Interviewer: The target is the extradiol ring-cleavage dioxygenase class III enzyme subunit B domain-containing protein of Geodia barretti, possibly just one domain: MAEILGAGVTHYPPMLVSDEERAFPINITLARDERVPEHMKNPANWPEAMRVEYGEDEGVASAAQHRERLVKSFRVVSDEIQAFEPDFVVIFWR

The starting design is an 84-residue minibinder: GAKPAFPFPLEPLPPEPDDDEEFFFPPLFGYPTTLVVLVRFDSDDPEEAIRIAREEREAIIRLISRLLELSNSGGYVILKVTVR

Predicted starting complex, target first:
């Protein structure tokens, strides 16, 4: 008899760089991406939630919050794996 | 370019947001998922482990399929199955 634990987690490779570096592309996108409507390049037209996410640090605090949510997810999965004490581990990635 | 070096929840930008919208960073559900299948045996017999892996192949494939389906909805998923 065996028990099988299946666990899945979304991973985010850009976590390997700083919160500042993850937030940096926001301004590039707003300035250069042709898919951004012209009126949305003016912060006065932004929805309040968008303005809050951008904040006063050009998104750096929000990048940190995004990272914290992902780290929390990894911690949950890690705790379950440690508690399971597996004999075999098989890893799949996409 | 097609690949986000830009985390793009911006296409299209919503002109009138609902509460709790994120505009600049991708939702956790939209990124590739790593799946881990872990096996623990009630006995120290490695031949039983090999037998289970061979003979219960369809049950394991169904578990993997369910993990893929669920992982798109929650950022993580955990399922446990007993195999005889």

What is the site like?

Designer: It spans largely hydrophobic target strands, around Ala2 to Thr10 and Asp87 to Arg94, plus neighboring helices and loops. The starting binder has no reliable placement there. All structures and binding effects here are a model's predictions, not measurements.

Interviewer: With phenylalanine in place of the binder's Pro17, how well does it bind?

Designer: Probably about as well as before. This adds an aromatic ring to a loop, but neither version docks convincingly. The starting design remains the incumbent, our best so far.

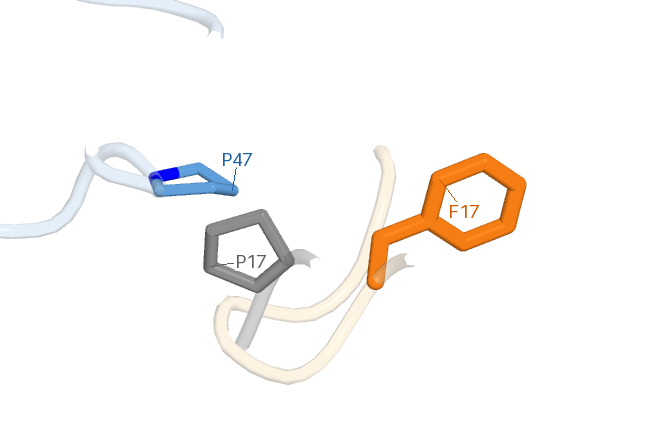
Phenylalanine in place of Pro17 near target Pro47, with the old side chain gray, the new orange and target residues blue. These views use one predicted model apiece and draw its polar contacts as dashes; some don't hold up in repeat predictions, and the text doesn't count them.

Interviewer: Which way does affinity shift with aspartate in place of Leu35, proline in place of Ser71 and isoleucine in place of Val83?

Designer: Likely downward, with no dependable pose. A charge in the binder's first strand or a proline in its helix could disturb the fold, but neither is tested alone.

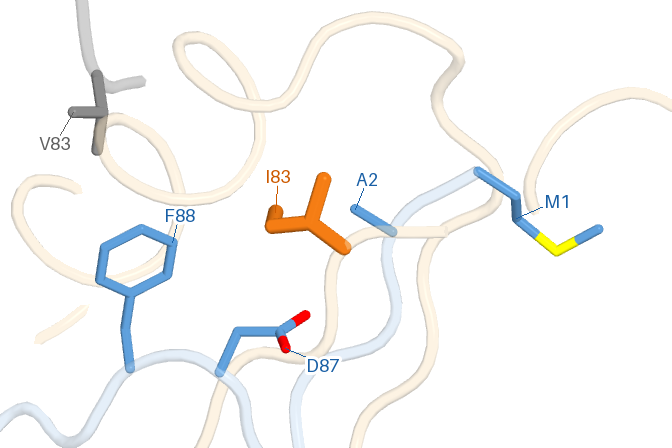
Isoleucine in place of Val83, overlaid, with target Met1, Ala2, Asp87 and Phe88.

Interviewer: Stronger or weaker with phenylalanine in place of Pro26, isoleucine in place of Val36 and serine in place of Val39?

Designer: Weaker, by prediction, and still unplaced. Serine favors strands less than valine does, though these loop and strand substitutions can't be judged separately.

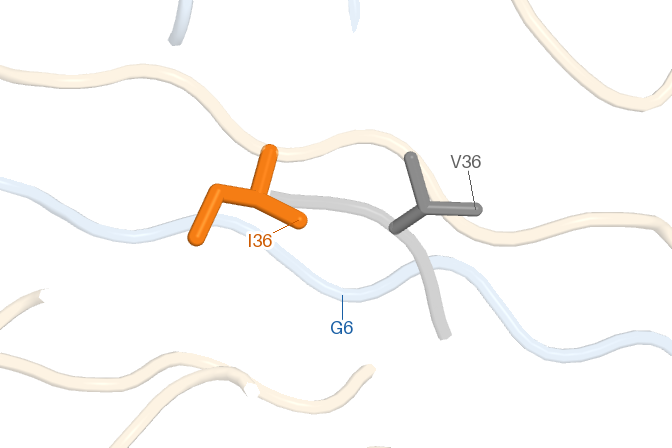
Isoleucine in place of Val36, overlaid, with target Gly6.

Interviewer: Methionine in place of Phe25, tryptophan in place of Arg40 and proline in place of Leu63: keep or toss?

Designer: Toss; predicted binding worsens. No trustworthy contacts explain it. Proline may kink the helix, but the loop and strand change too.

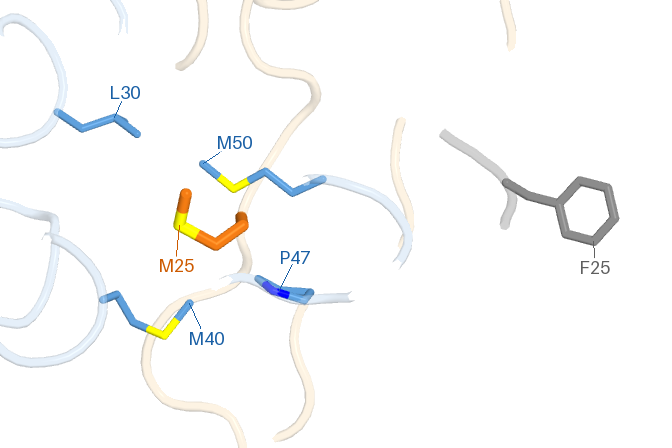
Methionine in place of Phe25, overlaid, with target Leu30, Met40, Pro47 and Met50.

Interviewer: What does leucine in place of Glu22 do to affinity?

Designer: It probably leaves it alone. Trading this loop's charge for a hydrophobic group yields no settled pose, so the incumbent stays.

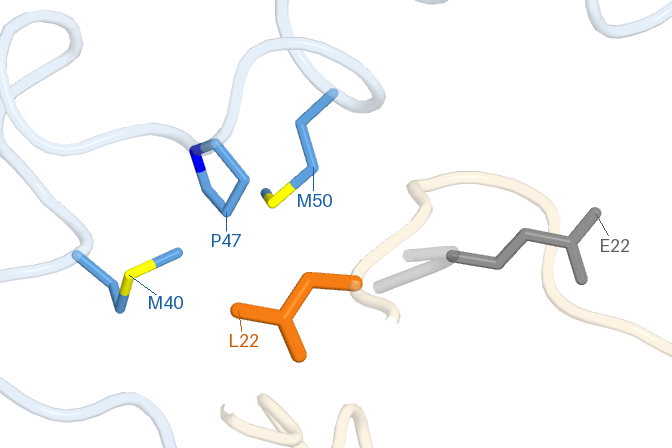
Leucine in place of Glu22, overlaid, with target Met40, Pro47 and Met50.

Interviewer: If the incumbent acquires asparagine in place of Phe23, where does binding move?

Designer: Downward, most likely. The loop loses a large hydrophobic surface, which might matter, but there is no reliable interface to inspect.

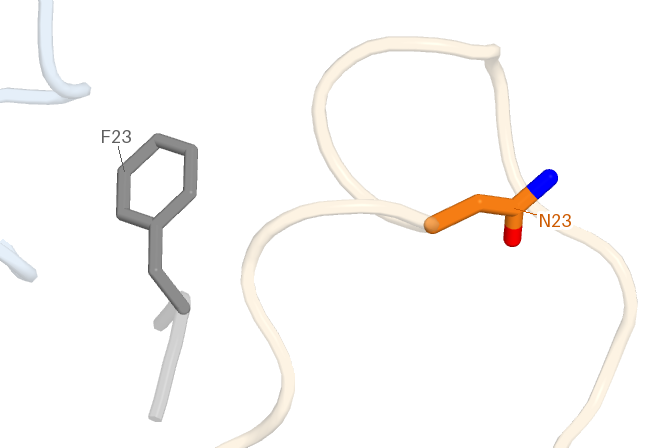
Asparagine in place of Phe23, overlaid, with no target residue close enough to draw.

Interviewer: How well does it bind with arginine in place of Phe25, leucine in place of Tyr31 and phenylalanine in place of Val39?

Designer: Probably less well. Aromatic rings leave the loop and the first strand gains bulk, but with docking uncertain I can't assign blame.

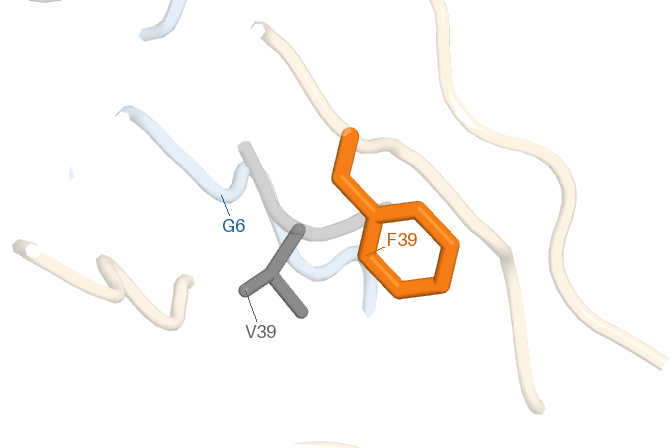
Phenylalanine in place of Val39, overlaid, with target Gly6.

Interviewer: Which way does tyrosine in place of Leu67 shift affinity?

Designer: Likely neither way. The larger helix side chain leaves the placement unresolved and isn't carried forward.

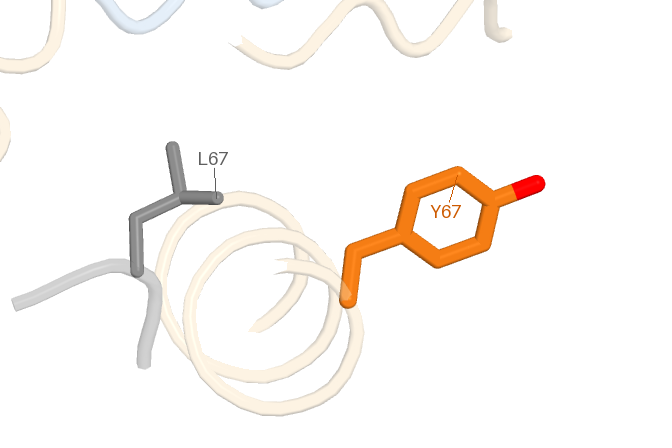
Tyrosine in place of Leu67, overlaid, with no target residue close enough to draw.

Interviewer: Stronger or weaker with aspartate in place of Glu22?

Designer: Comparable, the model suggests. Shortening the acid, like removing it, leaves docking uncertain. The incumbent stands.

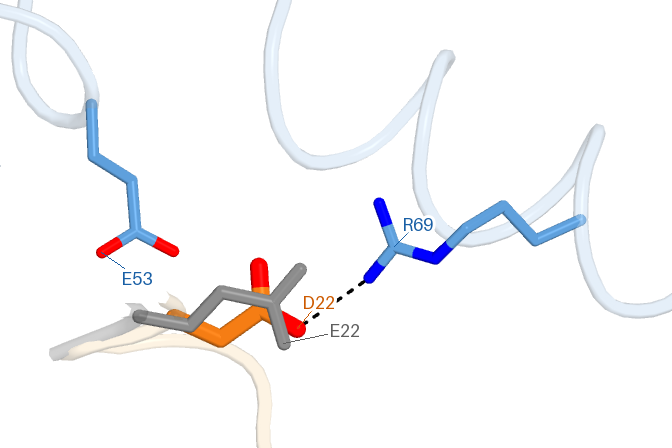
Aspartate in place of Glu22, with target Glu53 and Arg69.

Interviewer: Keep or toss methionine in place of Pro7, isoleucine in place of Leu38 and aspartate in place of Val83?

Designer: Toss; computed binding worsens, again without a credible pose. Aspartate suits the second strand poorly in principle, but the loop and first strand also change.

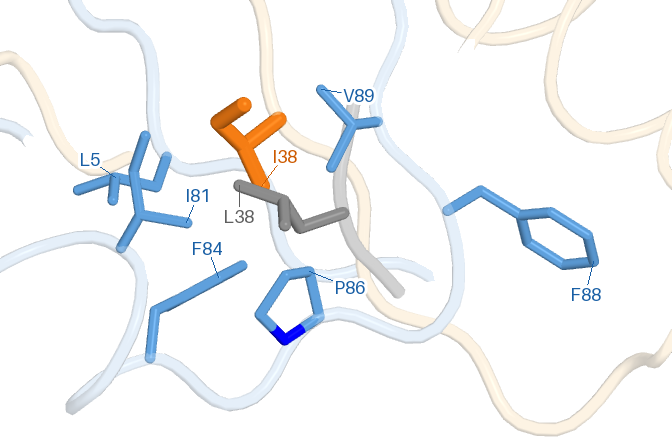
Isoleucine in place of Leu38, with target Leu5, Ile81, Phe84 and Val89.

Interviewer: What does serine in place of Phe6 do to affinity?

Designer: Little, by prediction. Neither loop side chain gives a firm placement, so we still hold the starting design.

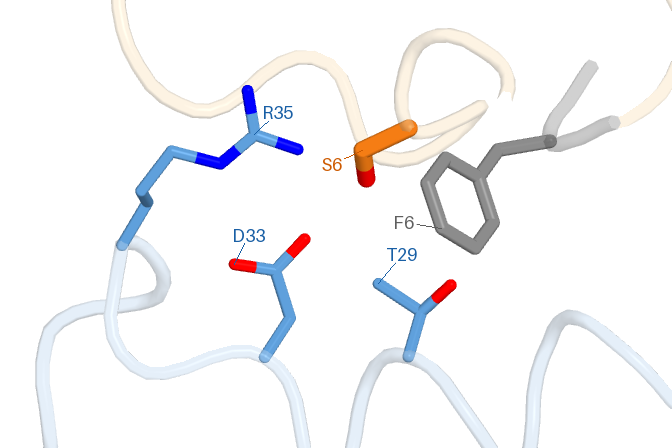
Serine in place of Phe6, overlaid, with target Thr29, Asp33 and Arg35.

Interviewer: Suppose the incumbent acquires arginine in place of Pro4, isoleucine in place of Val36 and threonine in place of Ile78. Where does binding move?

Designer: Sharply upward, most likely, making this the new incumbent. A defined pose appears. In the binder's first strand, Ile36 makes a backbone hydrogen bond with target Ala7 and rests against target Ile91. In the second, Thr78 nestles against the target's Leu5, Ala7, Val77 and Glu80, and hydrogen-bonds to that glutamate. The loop's Arg4 only grazes target Phe24.

Threonine keeps isoleucine's strand-friendly branching while adding a hydroxyl, which plausibly suits a hydrophobic patch bordered by an acid. Still, no substitution earns sole credit, and Ile36 also appears in an earlier losing combination.

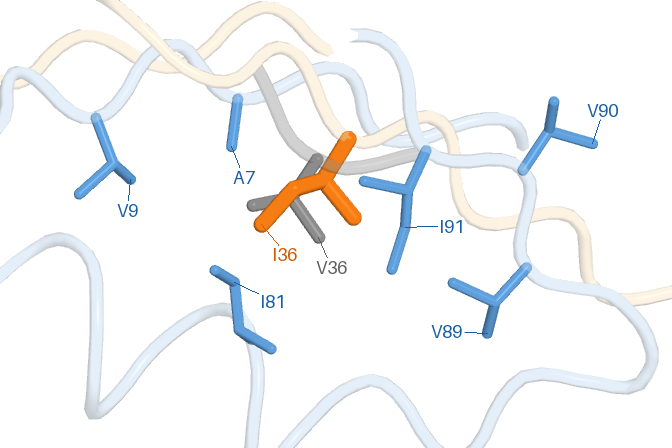
Isoleucine in place of Val36, with target Ala7, Val9, Val89 and Ile91.

Interviewer: How well does it bind with just phenylalanine in place of Pro26?

Designer: Probably less well, so proline stays. Proline merely brushes target His66, whereas phenylalanine lies against the target's Arg22, Ser62, Ala63 and His66, with a backbone hydrogen bond to that histidine. Binder Phe25 also gains the target's Trp46, Met50 and Tyr54. But binder Phe23 loses target Ala49, and binder Phe24 loses target Ile26 and Glu53. I infer that proline holds the loop in a shape worth more than the new packing.

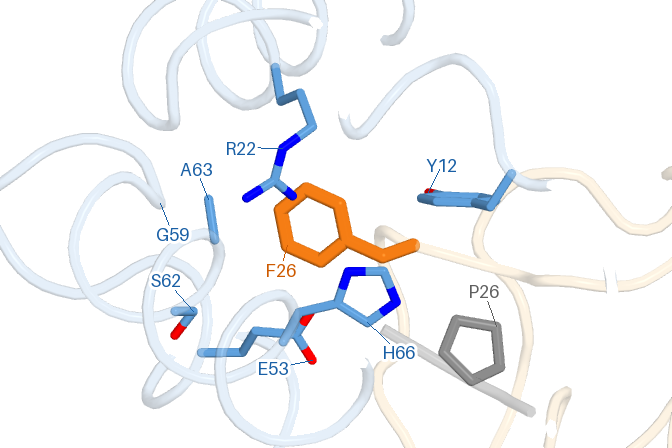
Phenylalanine in place of Pro26, overlaid, with target Arg22, Ser62, Ala63 and His66.

Interviewer: Which way does glutamate in place of Pro7 shift affinity?

Designer: Likely steeply downward, and the pose becomes unreliable. Pro7 has no persistent target contact in the incumbent, so contacts don't explain this. Its rigidity may matter; we retain it.

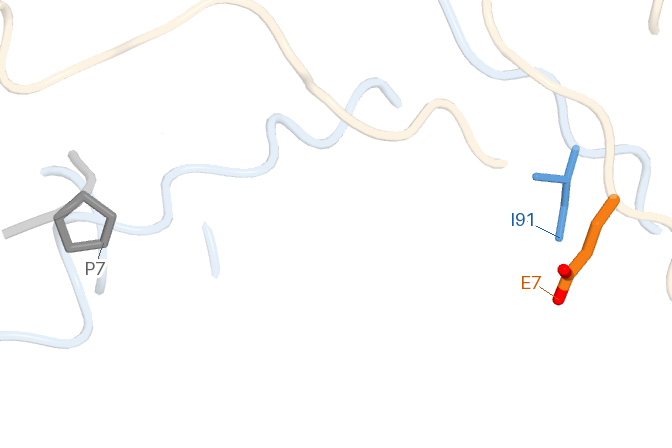
Glutamate in place of Pro7, laid onto the incumbent's pose, with target Ile91.

Interviewer: Stronger or weaker with glutamine in place of Thr33, valine in place of Ile52 and isoleucine in place of Leu67?

Designer: Predicted weaker, so the incumbent stays. The first strand's Thr33 fits against the target's Gly8, Val9, Thr10 and Arg94, hydrogen-bonding to Thr10. Glutamine keeps only the Thr10 packing and a backbone bond with Arg94, which binder Leu35 also stops leaning on. In the helix, the smaller Val52 loses target Met1 and hardly reaches Ala2, while Ile67 keeps target Gly6 but loses Ala7. The fit seems looser throughout, with no single culprit established.

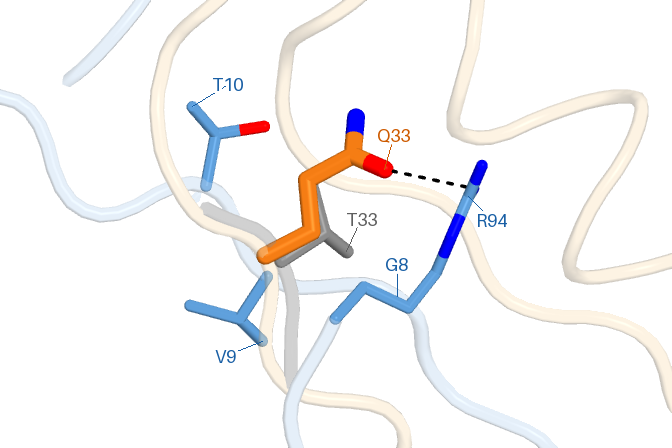
Glutamine in place of Thr33, with target Gly8, Val9, Thr10 and Arg94.

Interviewer: Aspartate in place of Pro32: keep or toss?

Designer: Toss; predicted binding worsens greatly, and the defined pose disappears. Pro32 sits just before the first strand, making a backbone hydrogen bond with target His11. Aspartate could make that bond too, so I suspect lost rigidity or an unwelcome charge.

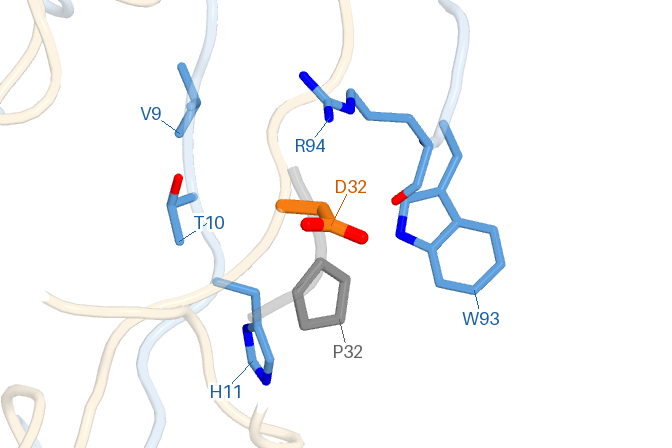
Aspartate in place of Pro32, laid onto the incumbent's pose, with target His11, Trp93 and Arg94.

Interviewer: What does arginine in place of Phe29 do to affinity?

Designer: It raises predicted affinity, giving a new incumbent. Neither loop residue contacts the target steadily, so the effect looks indirect. Binder Leu13 gains target Met40, and binder Glu22 gains target Glu53 and His66. Binder Phe25 gives up target Ala23 and Ile26, and its backbone bond to Glu53. Perhaps replacing an idle hydrophobic ring lets the loop settle differently.

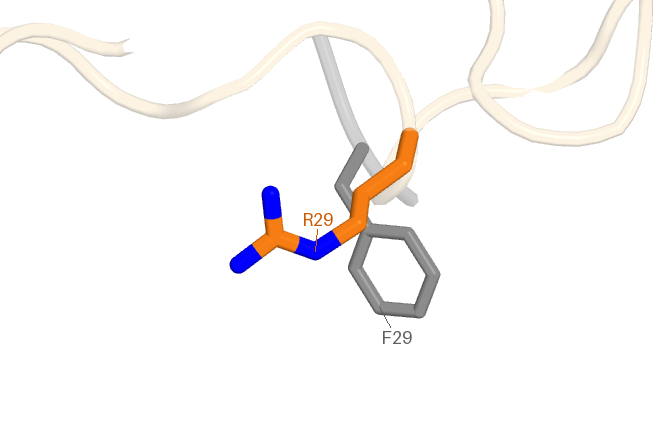
Arginine in place of Phe29, with no target residue close enough to draw.

Interviewer: Which design is best overall?

Designer: This one, carrying Arg4, Arg29, Ile36 and Thr78, with a confidently modelled interface and far better predicted binding than the start: GAKRAFPFPLEPLPPEPDDDEEFFFPPLRGYPTTLIVLVRFDSDDPEEAIRIAREEREAIIRLISRLLELSNSGGYVTLKVTVR

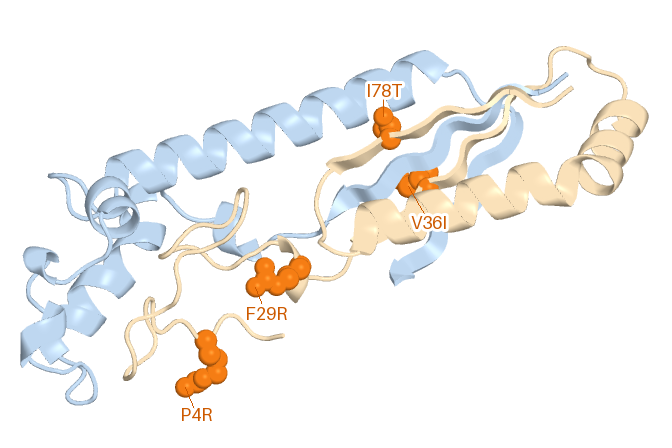
The final complex, target pale blue and binder pale orange, with side chains that differ from the start as orange spheres.

Interviewer: What does this target want from a binder?

Designer: The predictions favor backbone pairing: binder residues 32 to 42 and 75 to 83 hydrogen-bond along the target's first eleven residues, and the former stretch also pairs with target Asp87 to Arg94. Hydrophobic side chains at binder positions 36, 38, 39, 52 and 67 pack against these strands. Threonines at 33 and 78 combine packing with hydrogen bonds to target Thr10 and Glu80.

In the binder's loop, phenylalanines at 8 and 23 to 25 cover target helices around Met50 and His66. Binder Glu22 forms a salt bridge with target Arg69, as binder Arg40 and Lys80 do with target Glu3. Most of these roles come from the modelled structure rather than isolated substitutions.

The predictions also favor arginine over phenylalanine at binder position 29, and prolines at 7, 26 and 32. They argue against acids at 7 or 32, and against a bulky ring at 26 that gains contacts while its neighbors lose theirs.